# A nanobody against a Corynebacterium flavodoxin domain-containing protein

The target is a flavodoxin domain-containing protein from Corynebacterium.

Target sequence: MSDYIVAFESAYGSTKQYAESLAQRLGVDALNFEQACAELAANPTAAIVVLSFVHGPSHPGAKFITDTDLSGHRVALCTVGMTLDDVVQKKDGAARSLGNKADDVTRFYLPGRLNYSELSTAHRTTMWTIVNMLKAKPLKNDNDKMMINTFDTDVDRVDESRLDAVEEWARGL

Starting nanobody, numbered sequentially like the target: QVQLQESGGGLVQAGGSLRLSCAASGNIEDLEFMGWYRQAPGKEREFVAAIDTDGITSYADSVKGRFTISRDNAKNTVYLQMNSLKPEDTAVYYCASLLDGYWGQGTQVTVSS

This is the structural model for those sequences.
């Protein structure tokens, strides 16, 4: 019987990488959402960490949390994405996706990986347009500069040391 | 959630003009880059024009000099002024928030010869 559940859904490999690394630290397997539901039923007091990648308006991890009875569990949500930390703090998009559960869910942001070489033509055209508009701005913030500097490259911002805080939270430290 | 609603489409003769409007509702703080895409029958959706909160614009080559995008931040509304319309401009025009992935339902523009 495990004290921990690590659950993820990944459109990109960086979420899987974080989930497997965290699961290894905690001595458990990283589970998909169906497997996590079965483990929740078997382990009614486990801490659960939910990880998902967000690149757009959908937040699969937040939806899982809102759709699932997690009464009695400590819950954390890790959002994996390409947005810089200072922008994430201002927007708190995960809290909006969680709705009334937001106060009961601890939230972390983990920088992810995005391979521009794998984007659709339409998505690349949109990103090219945004980058050219950013270049024309008289004042650029750090997120603007990051988007300009990383355009048309495969970008890996995965930082496994960011899991230290998540592991500490899971263990109750 | 943000909702985007287009208006102002219709039928117009070649050489004519139309003005499209896109009203945004809900939480709008994420709408830094707004724009227009269009989709003609049998074609993929293509970029038309974009504008940021500071008024910096970008246009597809096919519409430069004929279309003008503008933005009223106080009303959370984006406009597309389309002049010198050609039959090849016939399409469903979609308003979008480029980084946030919000799309309107589209408005039909039909340009007859």
């Amino acid at each position: 019987m495990s004290d921990y559940i690590v659950a993820f859904e990944s459109a990109y490999g960086s979420t899987k990488q974080y989930a497997e690394s965290l699961a290894q630290r905690l001595g458990v397997d990283a589970l998909n959402f169906e497997q996590a539901c079965a483990e929740l039923a078997a382990n009614p007091t486990a801490a659960i960490v939910v990880l998902s990648f967000v690149h757009g308006p959908s937040h699969p991890g937040a939806k899982f949390i809102t759709d699932t009875d997690l009464s009695g569990h400590r819950v954390a949500l890790c959002t994996v994405g390409m947005t810089l930390d200072d922008v994430v703090q201002k927007k708190d998009g995960a809290a909006r996706s969680l709705g009334n559960k937001a106060d009961d869910v601890t939230r972390f942001y983990l920088p992810g990986r995005l391979n521009y070489s794998e984007l659709s033509t339409a998505h690349r055209t949109t990103m090219w347009t945004i980058v050219n508009m950013l270049k024309a701005k008289p004042l650029k913030n750090d997120n603007d500069k990051m988007m300009i500097n990383t355009f048309d490259t495969d970008v890996d911002r995965v930082d496994e040391s960011r899991l230290d805080a998540v592991e500490e939270w899971a263990r109750g430290l | 959630q943000v909702q985007l609603q287009e208006s102002g489409g219709g039928l117009v003769q070649a050489g004519g003009s139309l003005r499209l409007s896109c009203a945004a509702s809900g939480n709008i703080e994420d709408l830094e880059f707004m724009g227009w895409y269009r989709q003609a029958p049998g074609k993929e959706r293509e970029f038309v024009a974009a504008i940021d909160t500071d008024g910096i614009t970008s246009y597809a080559d096919s519409v430069k000099g004929r279309f003008t995008i503008s933005r009223d931040n106080a009303k959370n509304t984006v406009y597309l002024q389309m002049n010198s319309l050609k039959p090849e401009d016939t399409a469903v025009y979609y308003c979008a928030s480029l980084l946030d992935g919000y799309w309107g339902q589209g408005t039909q523009v039909t340009v007859s010869s």

All structures and binding outcomes here are computed predictions, not measurements.

## 1. D100P

Computed for D100P: weaker binding to the target. This substitution in the binder's CDR3 loop removes a negative charge and restricts the backbone. Neither the starting design nor the mutant docks reliably, so contacts cannot explain the loss. The starting design remains the incumbent, our best so far.

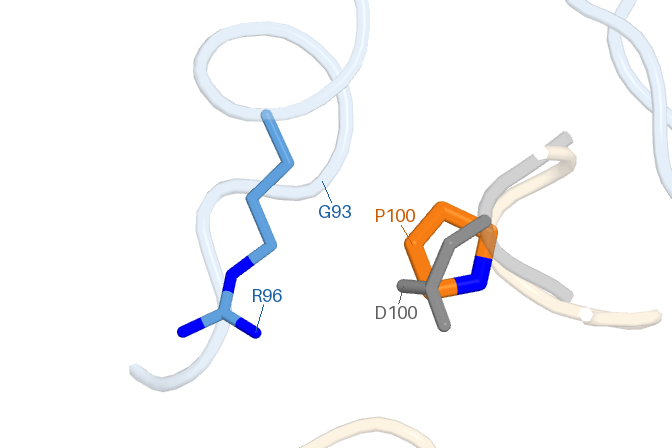
D100P near target Gly93 and Arg96, with the old side chain gray, the new one orange and target residues blue. Here and below, any dashes link polar atoms that lie close in one sampled model; only those that persist from model to model count as bonds in the text.

## 2. L98F+L99F

The likely effect of L98F+L99F is that binding gets weaker. Two adjacent CDR3 leucines become larger, flatter aromatics. Added hydrophobic area pays only if it fits a partner surface, and no dependable fit emerges. Both leucines stay.

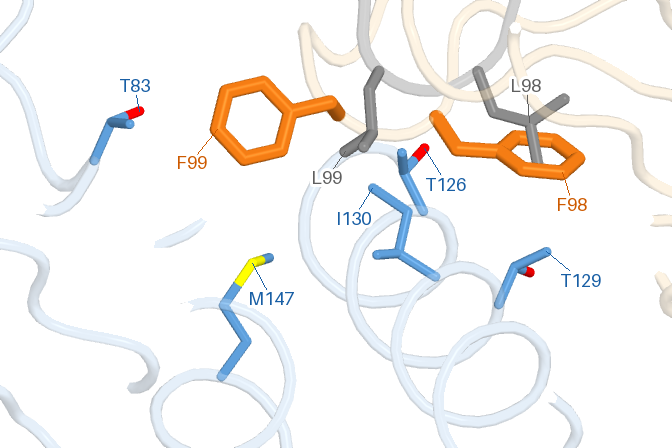
L98F+L99F with target Thr126, Thr129, Ile130 and Met147.

## 3. N27G+F33D+D100L

Mutant N27G+F33D+D100L leaves predicted binding about the same, although the model now offers contacts to examine. In the binder's CDR1, Gly27 finds no lasting partner, and Asp33 lies near target Asp144, where like charges should repel. In CDR3, Leu100 only grazes target Gly56, Pro57, Thr126 and Ile130. Such slim contacts may explain the lack of gain, and the incumbent stands.

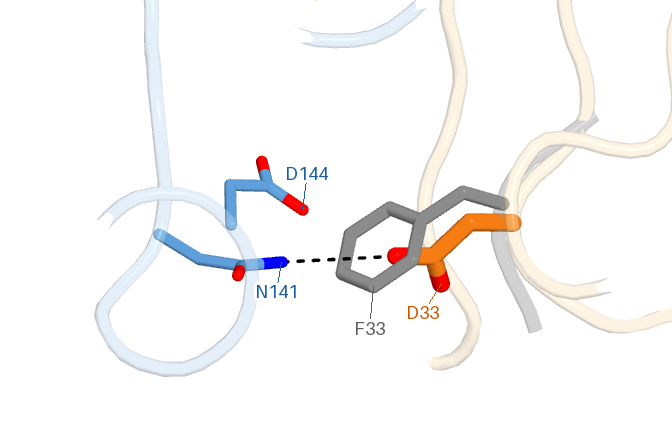
F33D with target Asn141 and Asp144.

## 4. S58F+L98N+L99I

With S58F+L98N+L99I in place, the binder appears to underperform the incumbent. CDR2 gains an aromatic ring, while CDR3 trades one leucine for a polar amide and the other for a beta-branched isomer. The docking is too uncertain to assign blame, and all three are dropped.

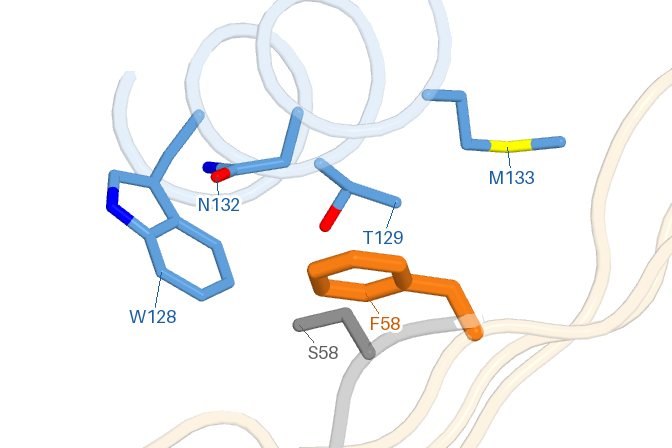
S58F with target Trp128, Thr129, Asn132 and Met133.

## 5. F33N

A quick look at F33N: it seems to hurt predicted binding. Because this substitution comes alone, we can say that the model prefers phenylalanine to asparagine at this CDR1 position. Lost hydrophobic surface is a plausible reason, though no trustworthy pose confirms it. Phe33 stays.

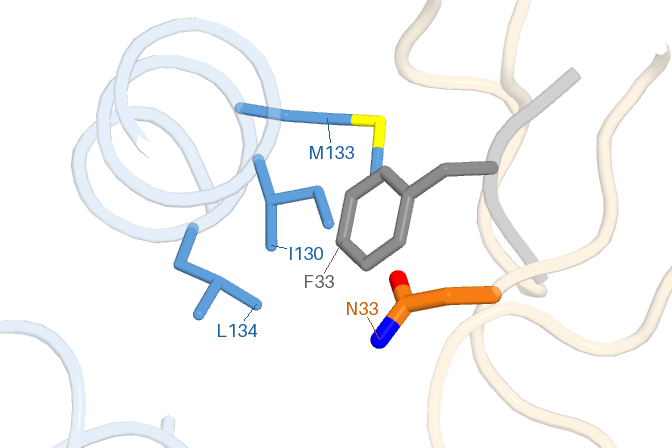
F33N with target Ile130, Met133 and Leu134.

## 6. D30I+L98I

The bottom line on D30I+L98I is poorer predicted binding. CDR1 exchanges an acid for a hydrophobic group, and the branch in CDR3 residue 98 moves closer to the backbone. The binder still has no settled position that would explain the result, and the mutant is discarded.

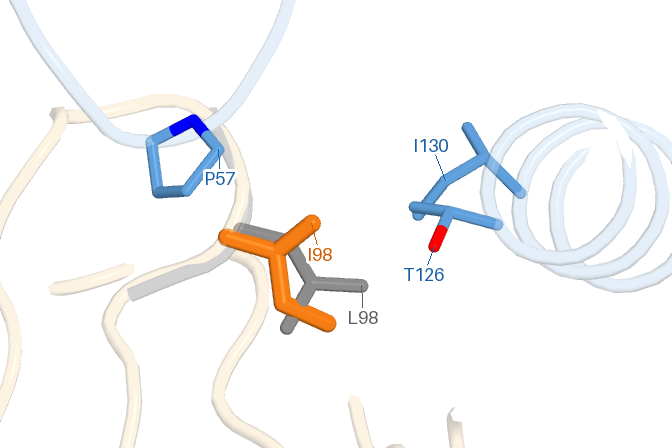
L98I with target Pro57, Thr126 and Ile130.

## 7. F33Q+D54N+L98E

Computed for F33Q+D54N+L98E: weaker binding than the incumbent's. Hydrophobic residues in CDR1 and CDR3 turn polar, and CDR2 loses a negative charge. The placement remains unreliable, so these effects cannot be separated. None is kept.

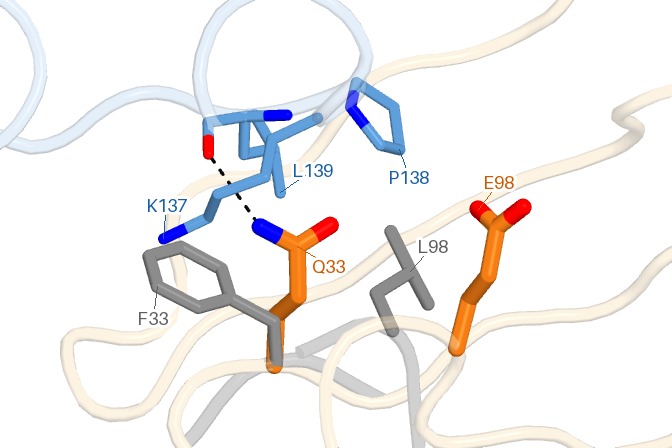
F33Q+L98E with target Lys137, Pro138 and Leu139.

## 8. N27K+A50P+L99N

N27K+A50P+L99N is likely to weaken binding. It adds a positive charge to CDR1, a backbone-constraining proline at the start of CDR2 and an amide in place of a CDR3 leucine. No credible contacts reveal which matters, and the incumbent is unchanged.

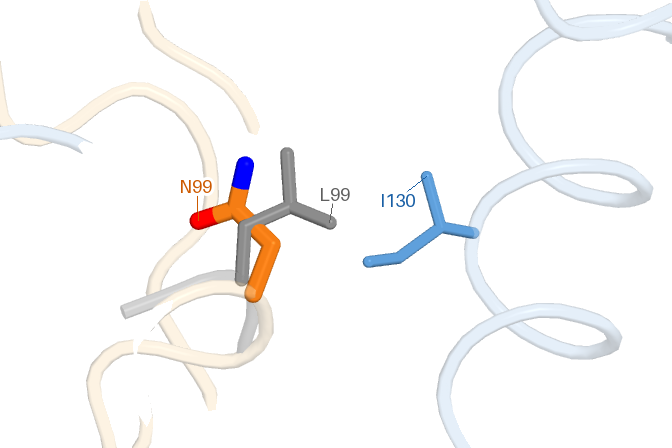
L99N with target Ile130.

## 9. F33L+D100Y

For mutant F33L+D100Y, predicted target binding is diminished. CDR1 residue 33 stays hydrophobic but loses its ring, while CDR3 swaps an acid for an aromatic. With the binding mode unresolved, either could be responsible, and both are set aside.

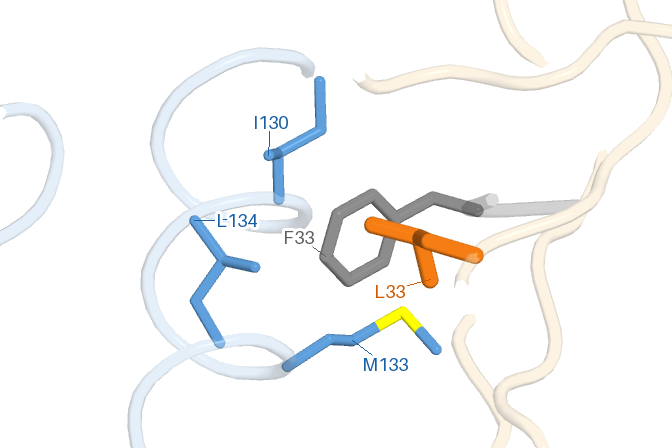
F33L with target Ile130, Met133 and Leu134.

## 10. L98V

With L98V in place, the binder appears to fall short of the incumbent in predicted binding. Valine is hydrophobic too, but shorter and beta-branched, so reach or shape may matter at this CDR3 position. That is an inference without a firm pose behind it. Leu98 stays.

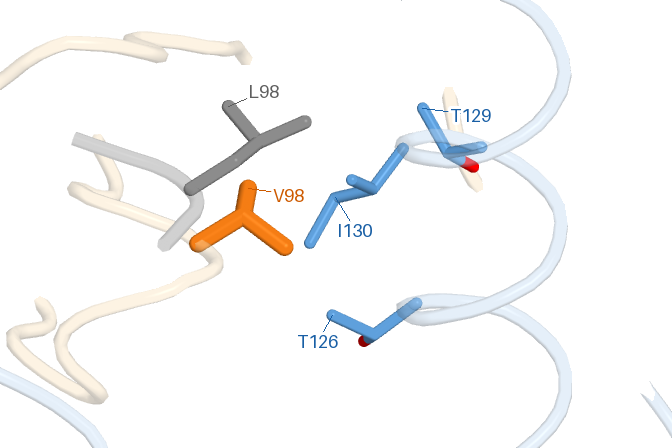
L98V with target Thr126, Thr129 and Ile130.

## 11. T57W+S58F

At a glance, T57W+S58F seems neutral for predicted binding. The binder's new CDR2 aromatics do reach a target helix: Phe58 rests against Trp128, Thr129, Asn132 and Met133, while Trp57 only brushes Met133. Visible packing does not guarantee a net gain, and these contacts do not show what offsets it. The starting design is still the incumbent.

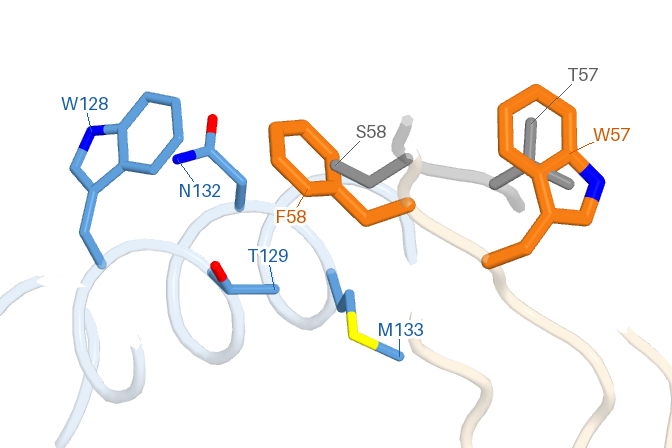
T57W+S58F with target Trp128, Thr129, Asn132 and Met133.

## 12. I56W+L99E

The bottom line on I56W+L99E is greatly improved predicted binding, and a defined pose replaces the uncertain one. The binder's Trp56, in CDR2, lies against target Met133, Ala136, Lys137 and Pro138 and hydrogen-bonds to the backbone of Met133. Tryptophan plausibly suits this helix end because it combines a broad nonpolar face with a ring NH donor.

In CDR3, Glu99 packs against target Ile130 and Met147 and hydrogen-bonds through its own backbone to His123. No salt bridge appears, so we should not assume that its charge is the advantage. The pair shares the credit, and this mutant becomes the incumbent.

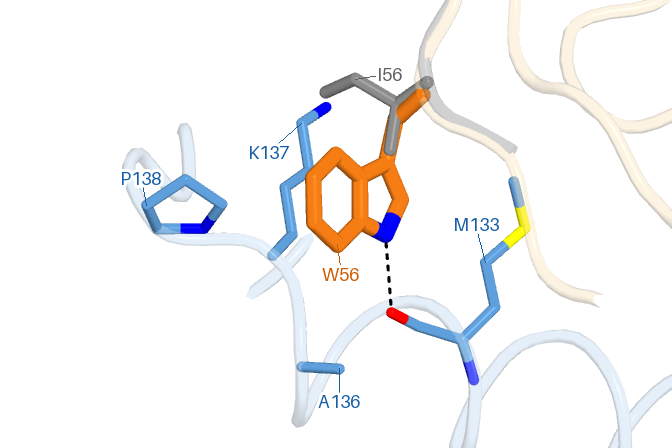
I56W with target Met133, Ala136, Lys137 and Pro138.

## 13. L31F+W56I+E99L

Computed for L31F+W56I+E99L: weaker binding, with a shifted pose. In CDR1, the binder's Leu31 packs against target Gly56 and Pro57, whereas Phe31 merely skims Arg96. The restored Ile56 still meets target Ala136 and Lys137, but loses Met133 and Pro138 and has no side-chain donor. Leu99 contacts target Met127 and Ile130 without the hydrogen bond to His123.

Elsewhere, the binder's Asp52 loses its salt bridge to target Lys137, Phe33 trades Met147 for Met133, and Tyr37 switches its hydrogen bond from Thr129 to Thr126. The result is consistent with Trp56 and Glu99 helping to seat the binder, although L31F confounds the test. The incumbent holds.

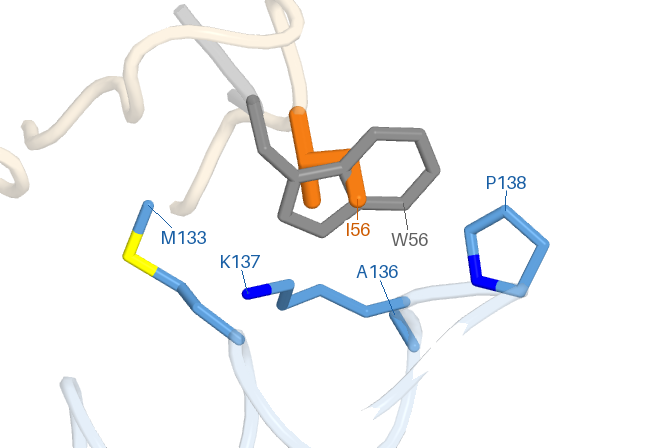
W56I with target Met133, Ala136, Lys137 and Pro138.

## 14. F33I+A50L+D100E

The likely effect of F33I+A50L+D100E is that binding gets much weaker. In the incumbent, Phe33 covers target Ile130, Leu134 and Met147, Ala50 sits against Met133, and Asp100 hydrogen-bonds to the backbone of Gly56. The mutant no longer docks convincingly.

Each substitution preserves broad chemical class but alters shape: a ring is lost, a methyl group grows and an acid lengthens. A close-fitting interface may not tolerate that, though no single culprit is isolated. All three are rejected.

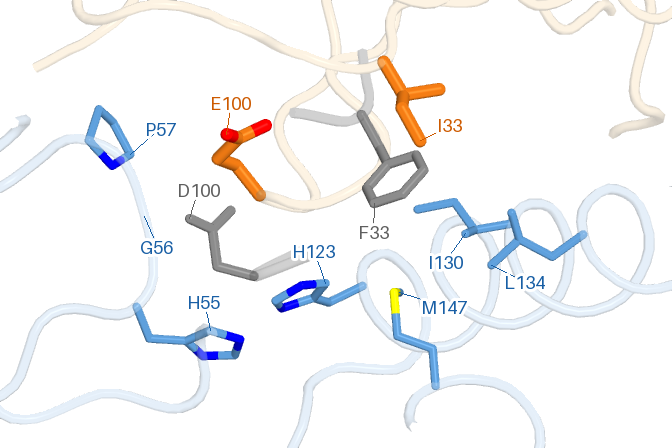
F33I+D100E with target His55, Gly56, Ile130, Leu134 and Met147.

## 15. E29R+I51Y+A96T

For mutant E29R+I51Y+A96T, predicted target binding is greatly enhanced. The binder's Glu29, in CDR1, makes only glancing contact with target Lys91 and Arg96. Arg29 instead packs against Val54, Pro57 and Gly93, hydrogen-bonds to the backbone of Gly56, and pairs backbone to backbone with Pro57. Its long chain and donor-rich tip seem suited to this loop.

The binder's N-terminal region and CDR1 also engage: Val2 hydrogen-bonds through its backbone to target Ser58, while Asp-like Asn27 pairs with the backbone of His59 and packs against Lys63. Some contacts go, including binder Leu31 on target Pro57, Tyr37 on Thr126, and the Trp56 hydrogen bond.

Tyr51 in CDR2 and Thr96 in CDR3, like their predecessors, hardly reach target Met133 and Thr126, respectively. The contacts thus point toward residue 29 without proving it responsible. All three substitutions enter the new incumbent.

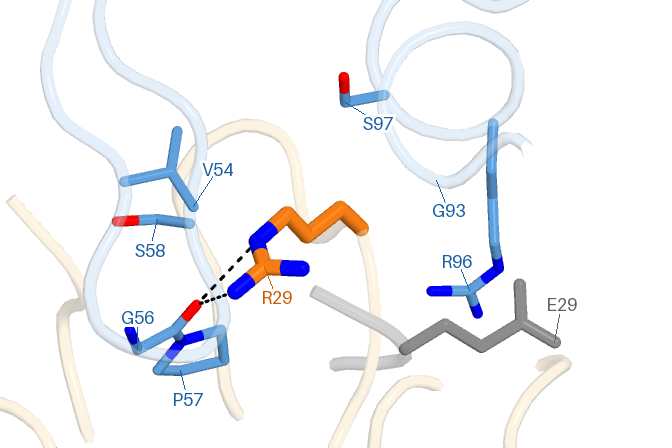
E29R with target Val54, Gly56, Pro57, Gly93 and Arg96.

## 16. R29Y

With R29Y in place, the binder is predicted to outbind the incumbent. Tyr29 keeps the backbone pairing with target Pro57 and the packing against Val54 and Gly93. It gives up arginine's packing on Pro57 and hydrogen bond to Gly56, but reaches His59, Thr79 and Ala94. The binder's Ile28 leaves target Pro57 and Ser58 to pair with the backbone of Ser97, Tyr37 regains Thr126, and Asp52 packs against Leu134.

This substitution stands alone, so the gain is its own. Across glutamate, arginine and tyrosine, the likeliest reading is that the site rewards being filled and needs no particular charge. Tyr29 is kept.

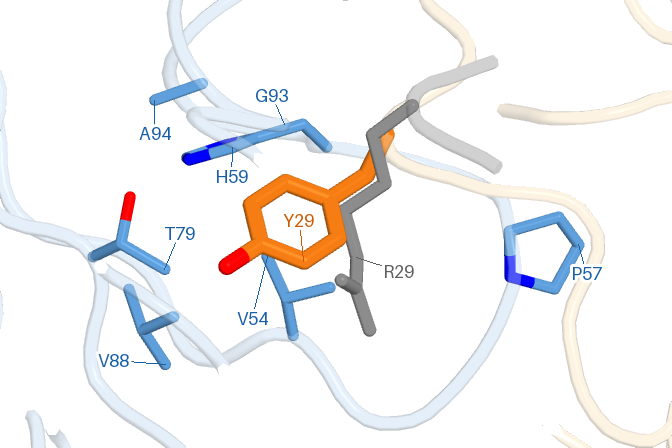
R29Y with target Val54, Pro57, His59, Thr79, Gly93 and Ala94.

## What the predictions favor

The best design carries E29Y+I51Y+I56W+A96T+L99E relative to the start, with far stronger predicted binding and a confidently modelled interface.

Final sequence: QVQLQESGGGLVQAGGSLRLSCAASGNIYDLEFMGWYRQAPGKEREFVAAYDTDGWTSYADSVKGRFTISRDNAKNTVYLQMNSLKPEDTAVYYCTSLEDGYWGQGTQVTVSS

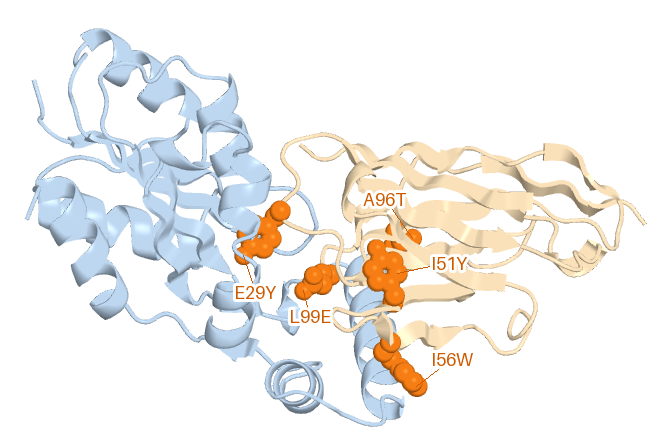
The whole final complex, with the target pale blue, the binder pale orange and side chains that differ from the start as orange spheres.

The predictions favor a binder that spans two neighboring regions. At the first, around target Val54 to His59 and Gly93 to Ser97, an aromatic at binder position 29 has the clearest support. Asn27 adds hydrogen bonds to target Thr66 and Ser97, and the backbones of binder residues 27 to 29, 99 and 100 supply further polar contacts. Binder Glu32 forms a salt bridge with target Lys91.

The second region, the target helix running through Thr126 to Leu134, favors well-fitted nonpolar surface. Binder Phe33 and Leu98 provide it, and each fares better than the single replacement tested against it. Small Ala50 and the framework aromatics Tyr37, Phe47 and Trp103 pack alongside, with Glu99 against target Ile130. At the helix end, binder Trp56 offers a broad ring and, in the final model, its hydrogen bond to Met133 again. Binder Asp52 and Asp54 pair with target Lys137, although both lie near Asp144, so more negative charge there looks risky.

The predictions argue against shrinking Phe33 or Leu98, introducing proline at position 100, or reshaping positions 33, 50 and 100 together. They also give no support to adding aromatic bulk indiscriminately: the favored new rings, Tyr29 and Trp56, combine broad packing with a hydrogen bond to the target backbone.